Side-chain substitutions in a minibinder against an HTH hxlR-type domain-containing protein

The target was an HTH hxlR-type domain-containing protein: MRGFGPGDSFLADCPARLAVELIADKWTVVVLAGLSKGPVRHGELIELIGGISRKVLTQTLRRLESHGLVRRHAYAEAPPRVEYELTPLGATLIDPIHVLTEWARANGDAVLDALDADSEPVAQHG

The starting design was a 63-residue minibinder: MSELERAKAYNKDFRKSTSEALENMKKFGPEDLKEFAEELKHLFDLIDRIDSRRIKKLEKEEQ

The predicted pose of the binder on its target:
Amino acid sequence: MRGFGPGDSFLADCPARLAVELIADKWTVVVLAGLSKGPVRHGELIELIGGISRKVLTQTLRRLESHGLVRRHAYAEAPPRVEYELTPLGATLIDPIHVLTEWARANGDAVLDALDADSEPVAQHG
Amino acid sequence: MSELERAKAYNKDFRKSTSEALENMKKFGPEDLKEFAEELKHLFDLIDRIDSRRIKKLEKEEQ
Repeated sequence: MRGFGPGDSFLADCPARLAVELIADKWTVVVLAGLSKGPVRHGELIELIGGISRKVLTQTLRRLESHGLVRRHAYAEAPPRVEYELTPLGATLIDPIHVLTEWARANGDAVLDALDADSEPVAQHG
Repeated sequence: MSELERAKAYNKDFRKSTSEALENMKKFGPEDLKEFAEELKHLFDLIDRIDSRRIKKLEKEEQ
């Protein structure tokens, strides 16, 4: 665990902690992104995301389903077709991800400048 | 495994995984998803650059 938290008063049962833990996982973020434009088949997600194994994608989708964020649809066709889509609740996570990515785009250099300045002692020189 | 070795392993895996995922989305995704993937790159790049600075600090502390 990376030690996120505003202190020790909200960590165990906080909905905000759940949201942070979800978006801290790179596979969760990219799977949510892959589903952000509509339903997608499992095999199409594997091709779309790249570098994700079938096992990891299945685990990620099951985790998202267990939180009510993704829904699985099985269509009785020949051959059978299975698709995944965001639930209305899952769709609400797309905007927070956009806001976070825009914050990173707009402010990332300032954060890095601050980190660099903190790592360099102020030296007096002649 | 030391803190430095763990940080290096994590950073290497993170960089590879996110680059591959986003490159595929940009190449094979619908147009709106390509824009989303470019936005995600900003977030993942910031994480990578912060982790890289932490790794550098740990390396100096071990010298």

The site was mostly helical. The binder's first helix lay against target Lys26, Trp27 and the stretch from Glu47 to Gly51. Its second helix ran past target Val29, Val30, Ala33 and Lys37, then along the surface from Ile94 to Asp116. Every structure here, and every gain, loss or lack of change in binding, was estimated by computation rather than measured. Each variant was made from the best design so far, called the parent.

The first variant changed aspartate 13 to lysine and glutamate 20 to phenylalanine, both in the first helix. Predicted binding was reduced. In the parent, Asp13 formed a salt bridge with target Lys26, and Glu20 rested on target Gly51. The variant could not be placed reliably, so repulsion between the lysines was only a plausible explanation.

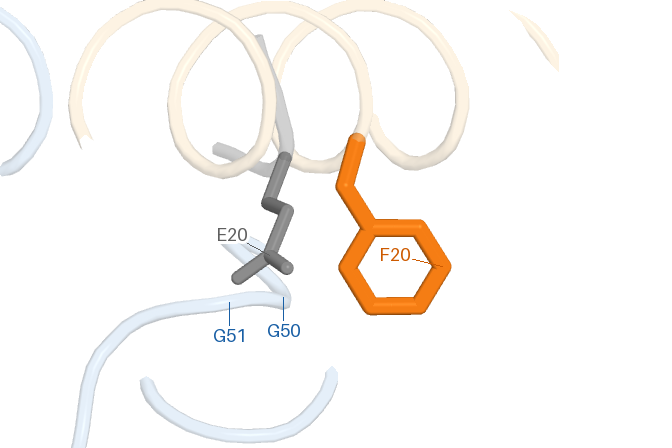
Glutamate 20 to phenylalanine near target Gly50 and Gly51, with the old side chain gray, the new one orange and target residues blue. In every panel, a dashed line is a polar contact in that particular model; the text follows the consensus of the predictions, so the two can differ.

Next came asparagine 24 to threonine, phenylalanine 28 to lysine and aspartate 32 to threonine. Predicted binding improved, and all three were carried forward. Binder position 24 traded a hydrogen bond to the backbone of target Glu47 for packing on Leu48, while neighboring binder Met25 shifted from target Val30 to Ala33. The other two positions contacted the target much as before. Replacing a little-used aromatic ring may have helped, but no substitution was isolated.

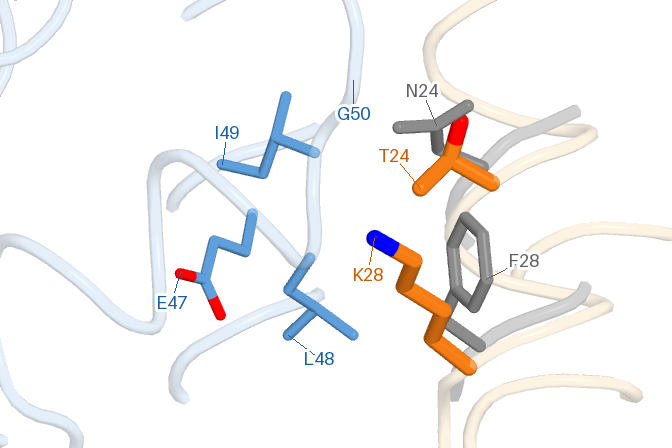
Asparagine 24 to threonine and phenylalanine 28 to lysine, beside target Glu47 through Gly50.

Changing leucine 33 to lysine and leucine 43 to tyrosine greatly reduced predicted binding. In the parent's second helix, Leu33 had touched target Ala33 and Leu48, and Leu43 had nestled against target Leu100, Thr101 and Ala104. No dependable complex emerged. These largely nonpolar patches may have tolerated the charge or the bulky ring poorly.

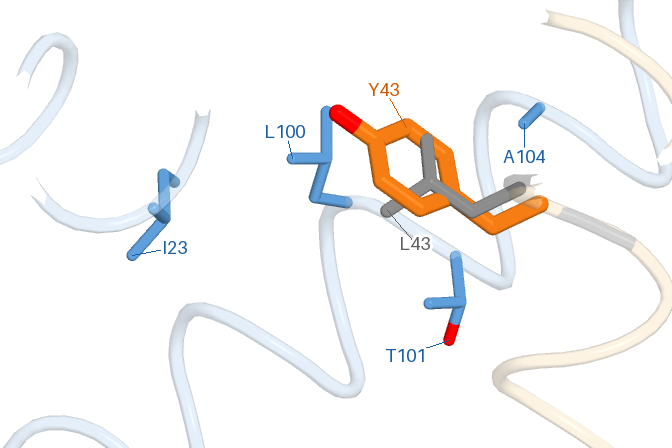
Leucine 43 to tyrosine, with target Leu100, Thr101 and Ala104.

With threonine 32 to aspartate, a reversion, and histidine 42 to leucine, predicted binding improved, giving a new parent. The two positions still lay against target Lys37 and Arg105, respectively, and binder Glu39 gained a hydrogen bond and packing with target Thr101. Aspartate could complement the lysine's charge, while leucine could suit the hydrocarbon stem of the arginine.

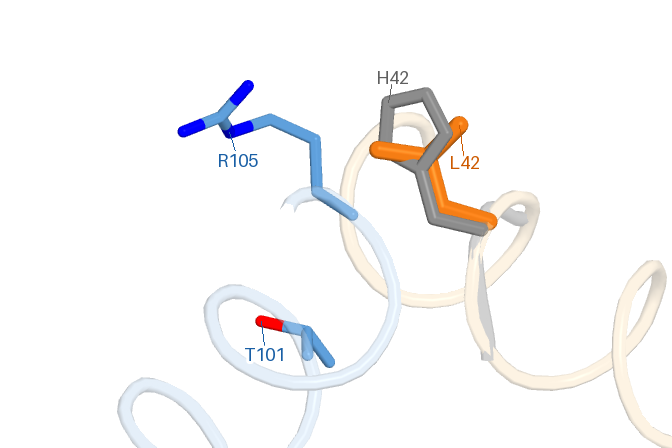
Histidine 42 to leucine, near target Thr101 and Arg105.

The next variant combined threonine 18 to glutamate, phenylalanine 44 to tryptophan and arginine 53 to tryptophan. Predicted binding was sharply reduced. Binder Thr18 and Phe44 had both met target Lys26, with the ring also covering Val29 and Val30, and binder Arg53 had paired with target Asp116. Crowding or the loss of that salt bridge might have been responsible, but the new arrangement was too uncertain to tell.

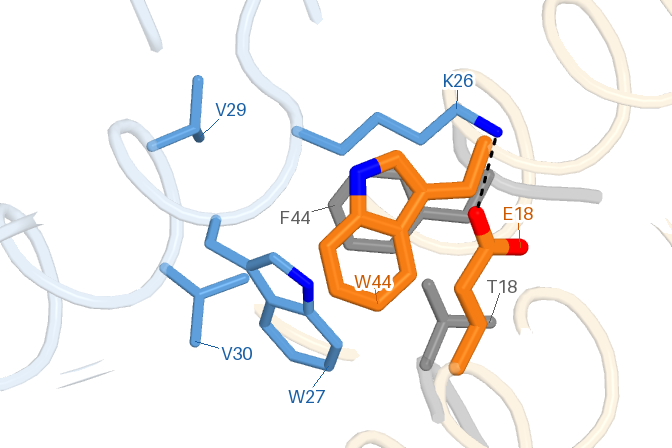
Phenylalanine 44 to tryptophan and threonine 18 to glutamate, with target Lys26, Trp27, Val29 and Val30.

Glutamate 20 to methionine, together with aspartate 32 to threonine, reduced predicted binding. Binder Met20 reached target Gly50 as well as Gly51, but binder Thr32 only grazed target Lys37, where aspartate had packed. Losing acidic side chains may have mattered, although threonine 32 had also been part of an earlier improvement.

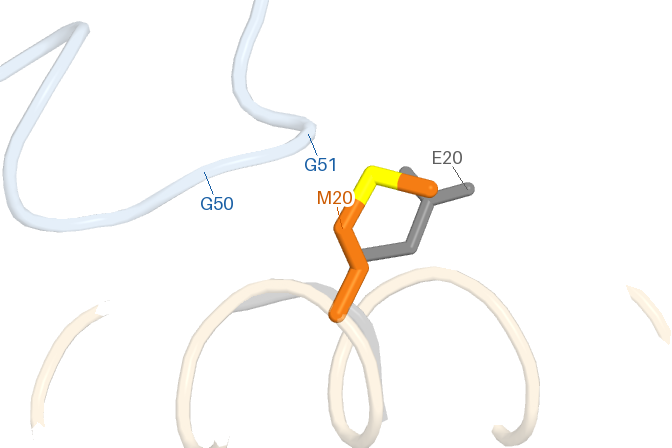
Glutamate 20 to methionine, beside target Gly50 and Gly51.

Leucine 33 to isoleucine was then paired with phenylalanine 36 to arginine, and predicted binding was reduced. Binder Ile33 kept target Leu48 and exchanged Ala33 for Gly34 and Lys37. Binder Phe36 had spanned target Ala33, Ser36, Ile94, Ile97 and His98, a patch that arginine merely brushed. A flexible, charged chain probably replaced the ring poorly, despite new contacts along the binder's first helix.

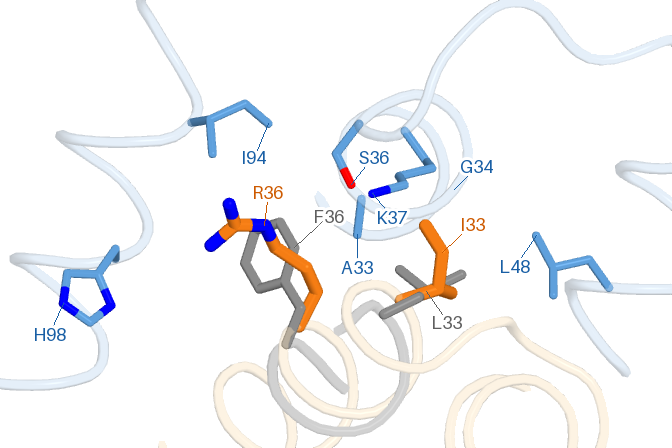
Leucine 33 to isoleucine and phenylalanine 36 to arginine, among target Ala33, Lys37, Leu48, Ile94 and His98.

Pairing proline 30 to aspartate with leucine 33 to isoleucine improved predicted binding, and both were kept. In the binder's loop, proline had hardly reached target Lys37, whereas aspartate formed a salt bridge with it. Binder Ile33 moved from target Ala33 to that same lysine while retaining Leu48. The charge pair was a plausible contributor, and the result suggested that arginine had been the previous variant's main liability.

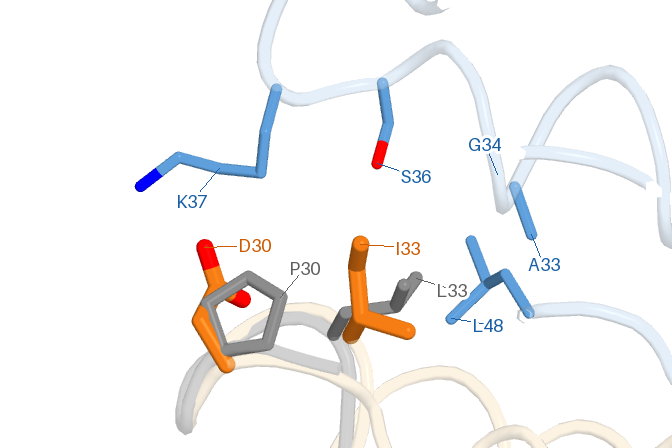
Leucine 33 to isoleucine and proline 30 to aspartate, near target Ala33, Lys37 and Leu48.

Methionine 25 to serine and glutamate 39 to aspartate brought a large reduction in predicted binding. The parent's Met25 sat among target Val30, Ala33, Leu48 and Ile49, and its Glu39 hydrogen-bonded to target His98 and Thr101. The variant had no trustworthy placement, but small, polar serine would be expected to leave the methionine's hydrophobic patch unfilled.

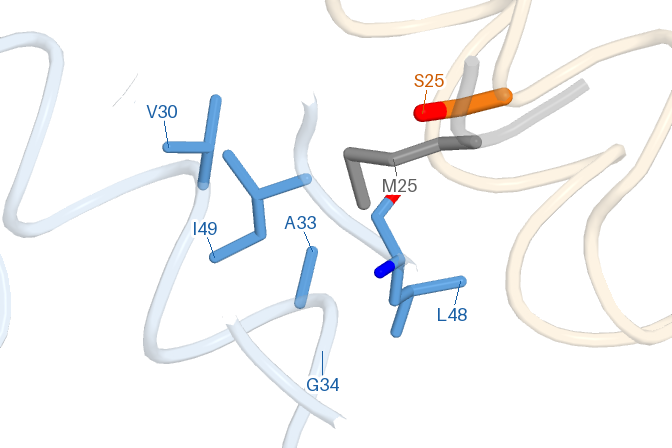
Methionine 25 to serine, overlaid on the parent's pose, with target Val30, Ala33, Leu48 and Ile49.

When phenylalanine 14 to tryptophan accompanied glutamate 39 to aspartate, predicted binding was greatly reduced. The larger ring kept little of the phenylalanine's contact with target Lys26. The shorter acid retained the hydrogen bond to target His98 but lost the one to Thr101. This variant alone could not separate the two effects.

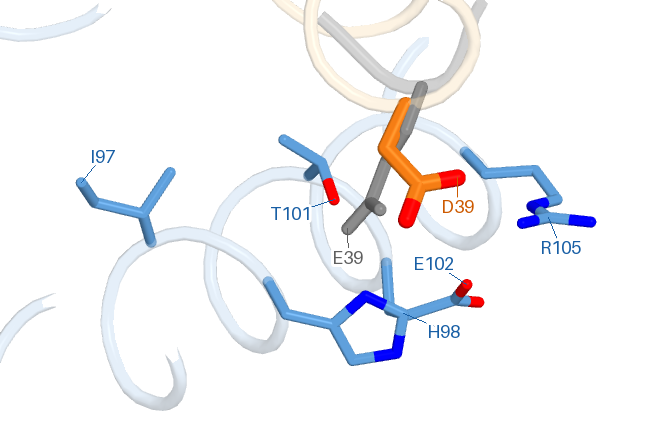
Glutamate 39 to aspartate, near target His98, Thr101 and Arg105.

Phenylalanine 36 to tyrosine and arginine 53 to leucine followed, and predicted binding was strongly reduced. Binder Tyr36 held on to target Ala33 and Ile94 but lost Ser36, Ile97 and His98, perhaps because its hydroxyl displaced the ring. Binder Leu53 gave up the salt bridge to target Asp116 and the contact with Leu112. Either loss could have been costly.

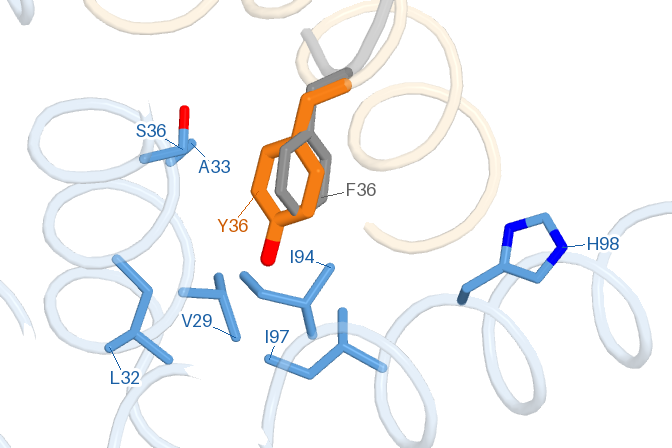
Phenylalanine 36 to tyrosine, among target Ala33, Ser36, Ile94, Ile97 and His98.

Another variant carried threonine 24 to glutamate, lysine 28 to isoleucine and isoleucine 50 to lysine. It greatly reduced predicted binding. Binder Thr24 had lain against target Ile49 and Gly50, binder Lys28 had been peripheral, and binder Ile50 had met target Leu115. Adding charges at nonpolar contacts was a possible cause, though no reliable complex was available to support it.

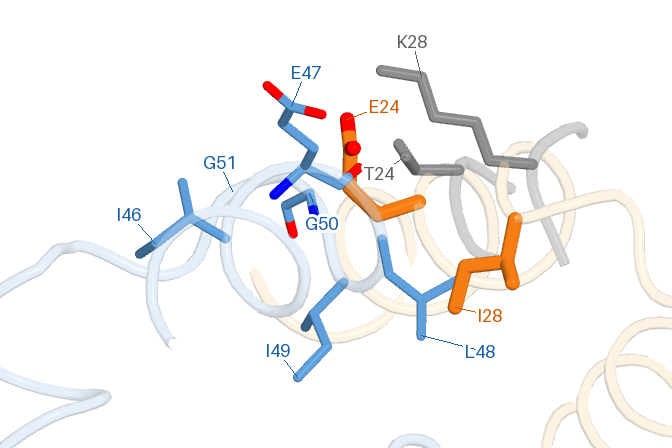
Threonine 24 to glutamate and lysine 28 to isoleucine, overlaid on the parent's pose beside target Ile46 through Gly51.

With phenylalanine 14 to tryptophan and serine 17 to tryptophan, predicted binding was much reduced. Both new rings touched target Lys26, and position 17 still met target Trp27. However, binder Glu20 lost target Gly51, and binder Phe44 lost target Lys26. The added bulk may have disturbed how the helices were seated.

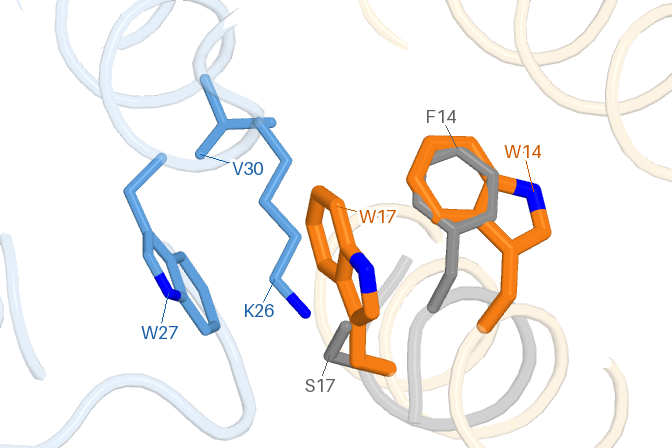
Serine 17 to tryptophan and phenylalanine 14 to tryptophan, with target Lys26, Trp27 and Val30.

Changing aspartate 30 to asparagine and phenylalanine 36 to leucine reduced predicted binding by a wide margin. The neutral amide could not preserve the salt bridge to target Lys37. Leucine kept target Ala33 and His98 but no longer reached Ser36, Ile94 or Ile97, suggesting that hydrophobicity without the ring's breadth was insufficient.

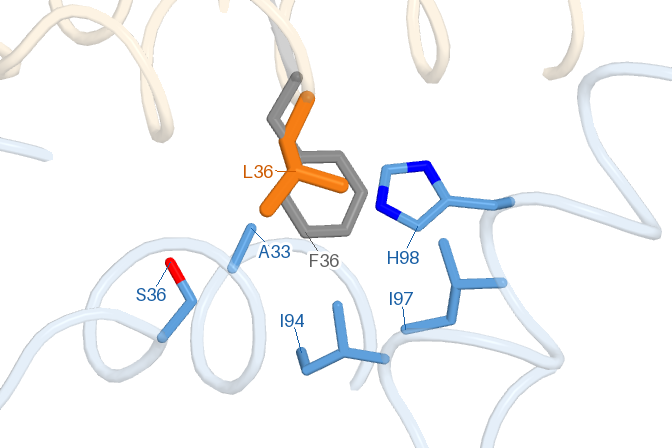
Phenylalanine 36 to leucine, among target Ala33, Ser36, Ile94, Ile97 and His98.

Tyrosine 10 to glutamate and glutamate 35 to lysine, one in each helix, improved predicted binding, and this variant became the parent. Neither position touched the target consistently before or after, and binder Lys57 lost a salt bridge with target Asp118. The contacts did not explain the gain.

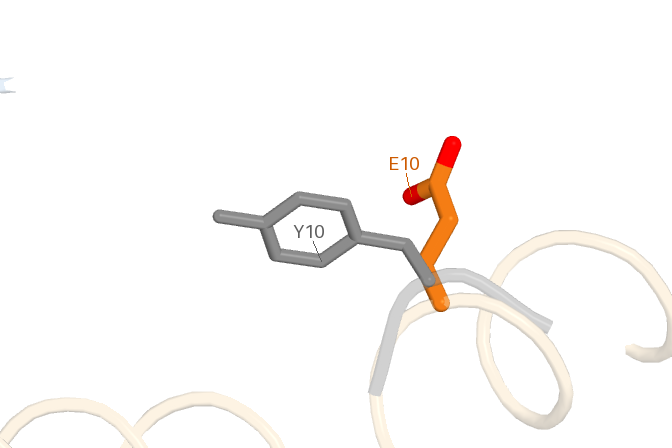
Tyrosine 10 to glutamate, with no target residue near enough to draw.

Then came methionine 25 to tyrosine, aspartate 32 to glutamine and isoleucine 50 to leucine. Predicted binding was greatly reduced, and the binder's position became uncertain. Rigid tyrosine may have fitted poorly where methionine had lain between target Val30 and Leu48. Glutamine also removed a charge that paired with target Lys37, and leucine changed the shape facing target Leu115.

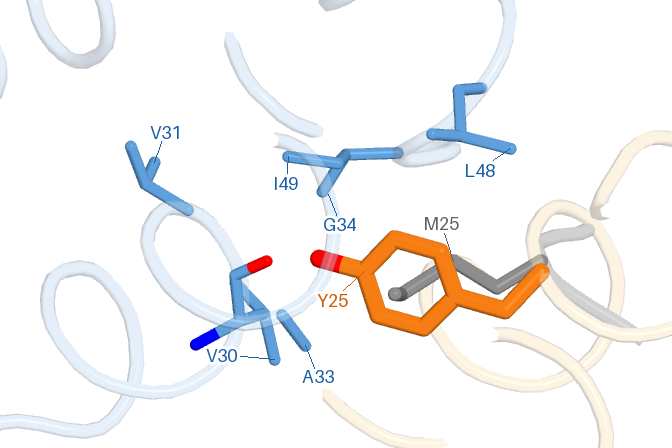
Methionine 25 to tyrosine, overlaid on the parent's pose, with target Val30, Ala33, Leu48 and Ile49.

Glutamate 39 to aspartate with lysine 57 to arginine left predicted binding essentially unchanged, and the parent was retained. Binder Asp39 still touched target Thr101 but lost the hydrogen bonds to it and His98, while position 57 made no lasting contact either way. Those bonds therefore seemed dispensable, pointing to binder Ser25 and Trp14 as the likelier causes of the earlier reductions involving Asp39.

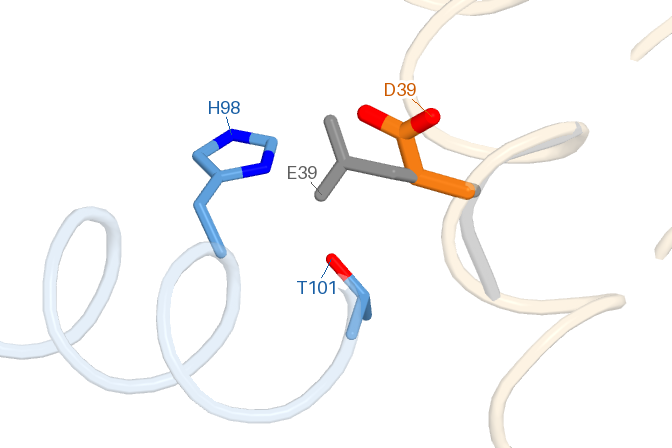
Glutamate 39 to aspartate, beside target His98 and Thr101.

The best design overall was that retained parent: MSELERAKAENKDFRKSTSEALETMKKKGDEDIKKFAEELKLLFDLIDRIDSRRIKKLEKEEQ

It differed from the start by Glu10, Thr24, Lys28, Asp30, Ile33, Lys35 and Leu42. Its predicted binding was greatly improved, and its interface was modelled with confidence.

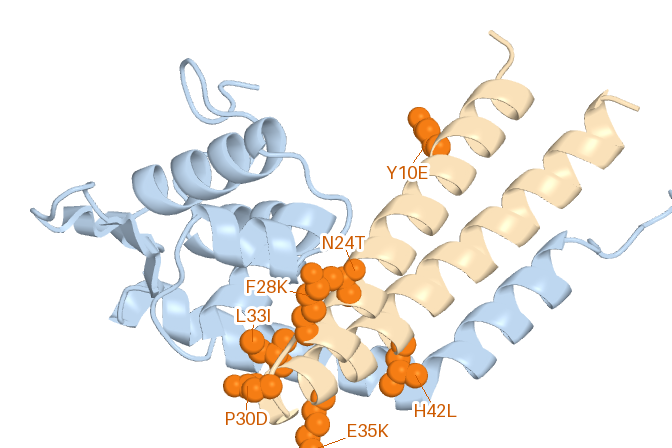
The whole final complex, with the target pale blue, the binder pale orange and side chains that differ from the start as orange spheres.

Taken together, the predictions favored a preserved hydrophobic center with complementary charges around it, although substitutions always came in groups and individual roles remained inferences. At the center, they favored flexible methionine at binder position 25, against target Val30, Ala33, Leu48 and Ile49, and phenylalanine at binder position 36, reaching from target Ala33 to Ile94 and Ile97. Binder Phe14, Leu43, Phe44 and Ile50 extended the nonpolar face, with an aliphatic residue at 33.

Around that face, the favored design set binder Asp13 against target Lys26, binder Asp30 and Asp32 near target Lys37, and binder Arg53 against target Asp116. Either acid appeared acceptable at binder position 39. The predictions disfavored variants that removed those charge pairs, put lysine at nonpolar contacts, replaced binder Met25 or Phe36, or introduced tryptophan near target Lys26.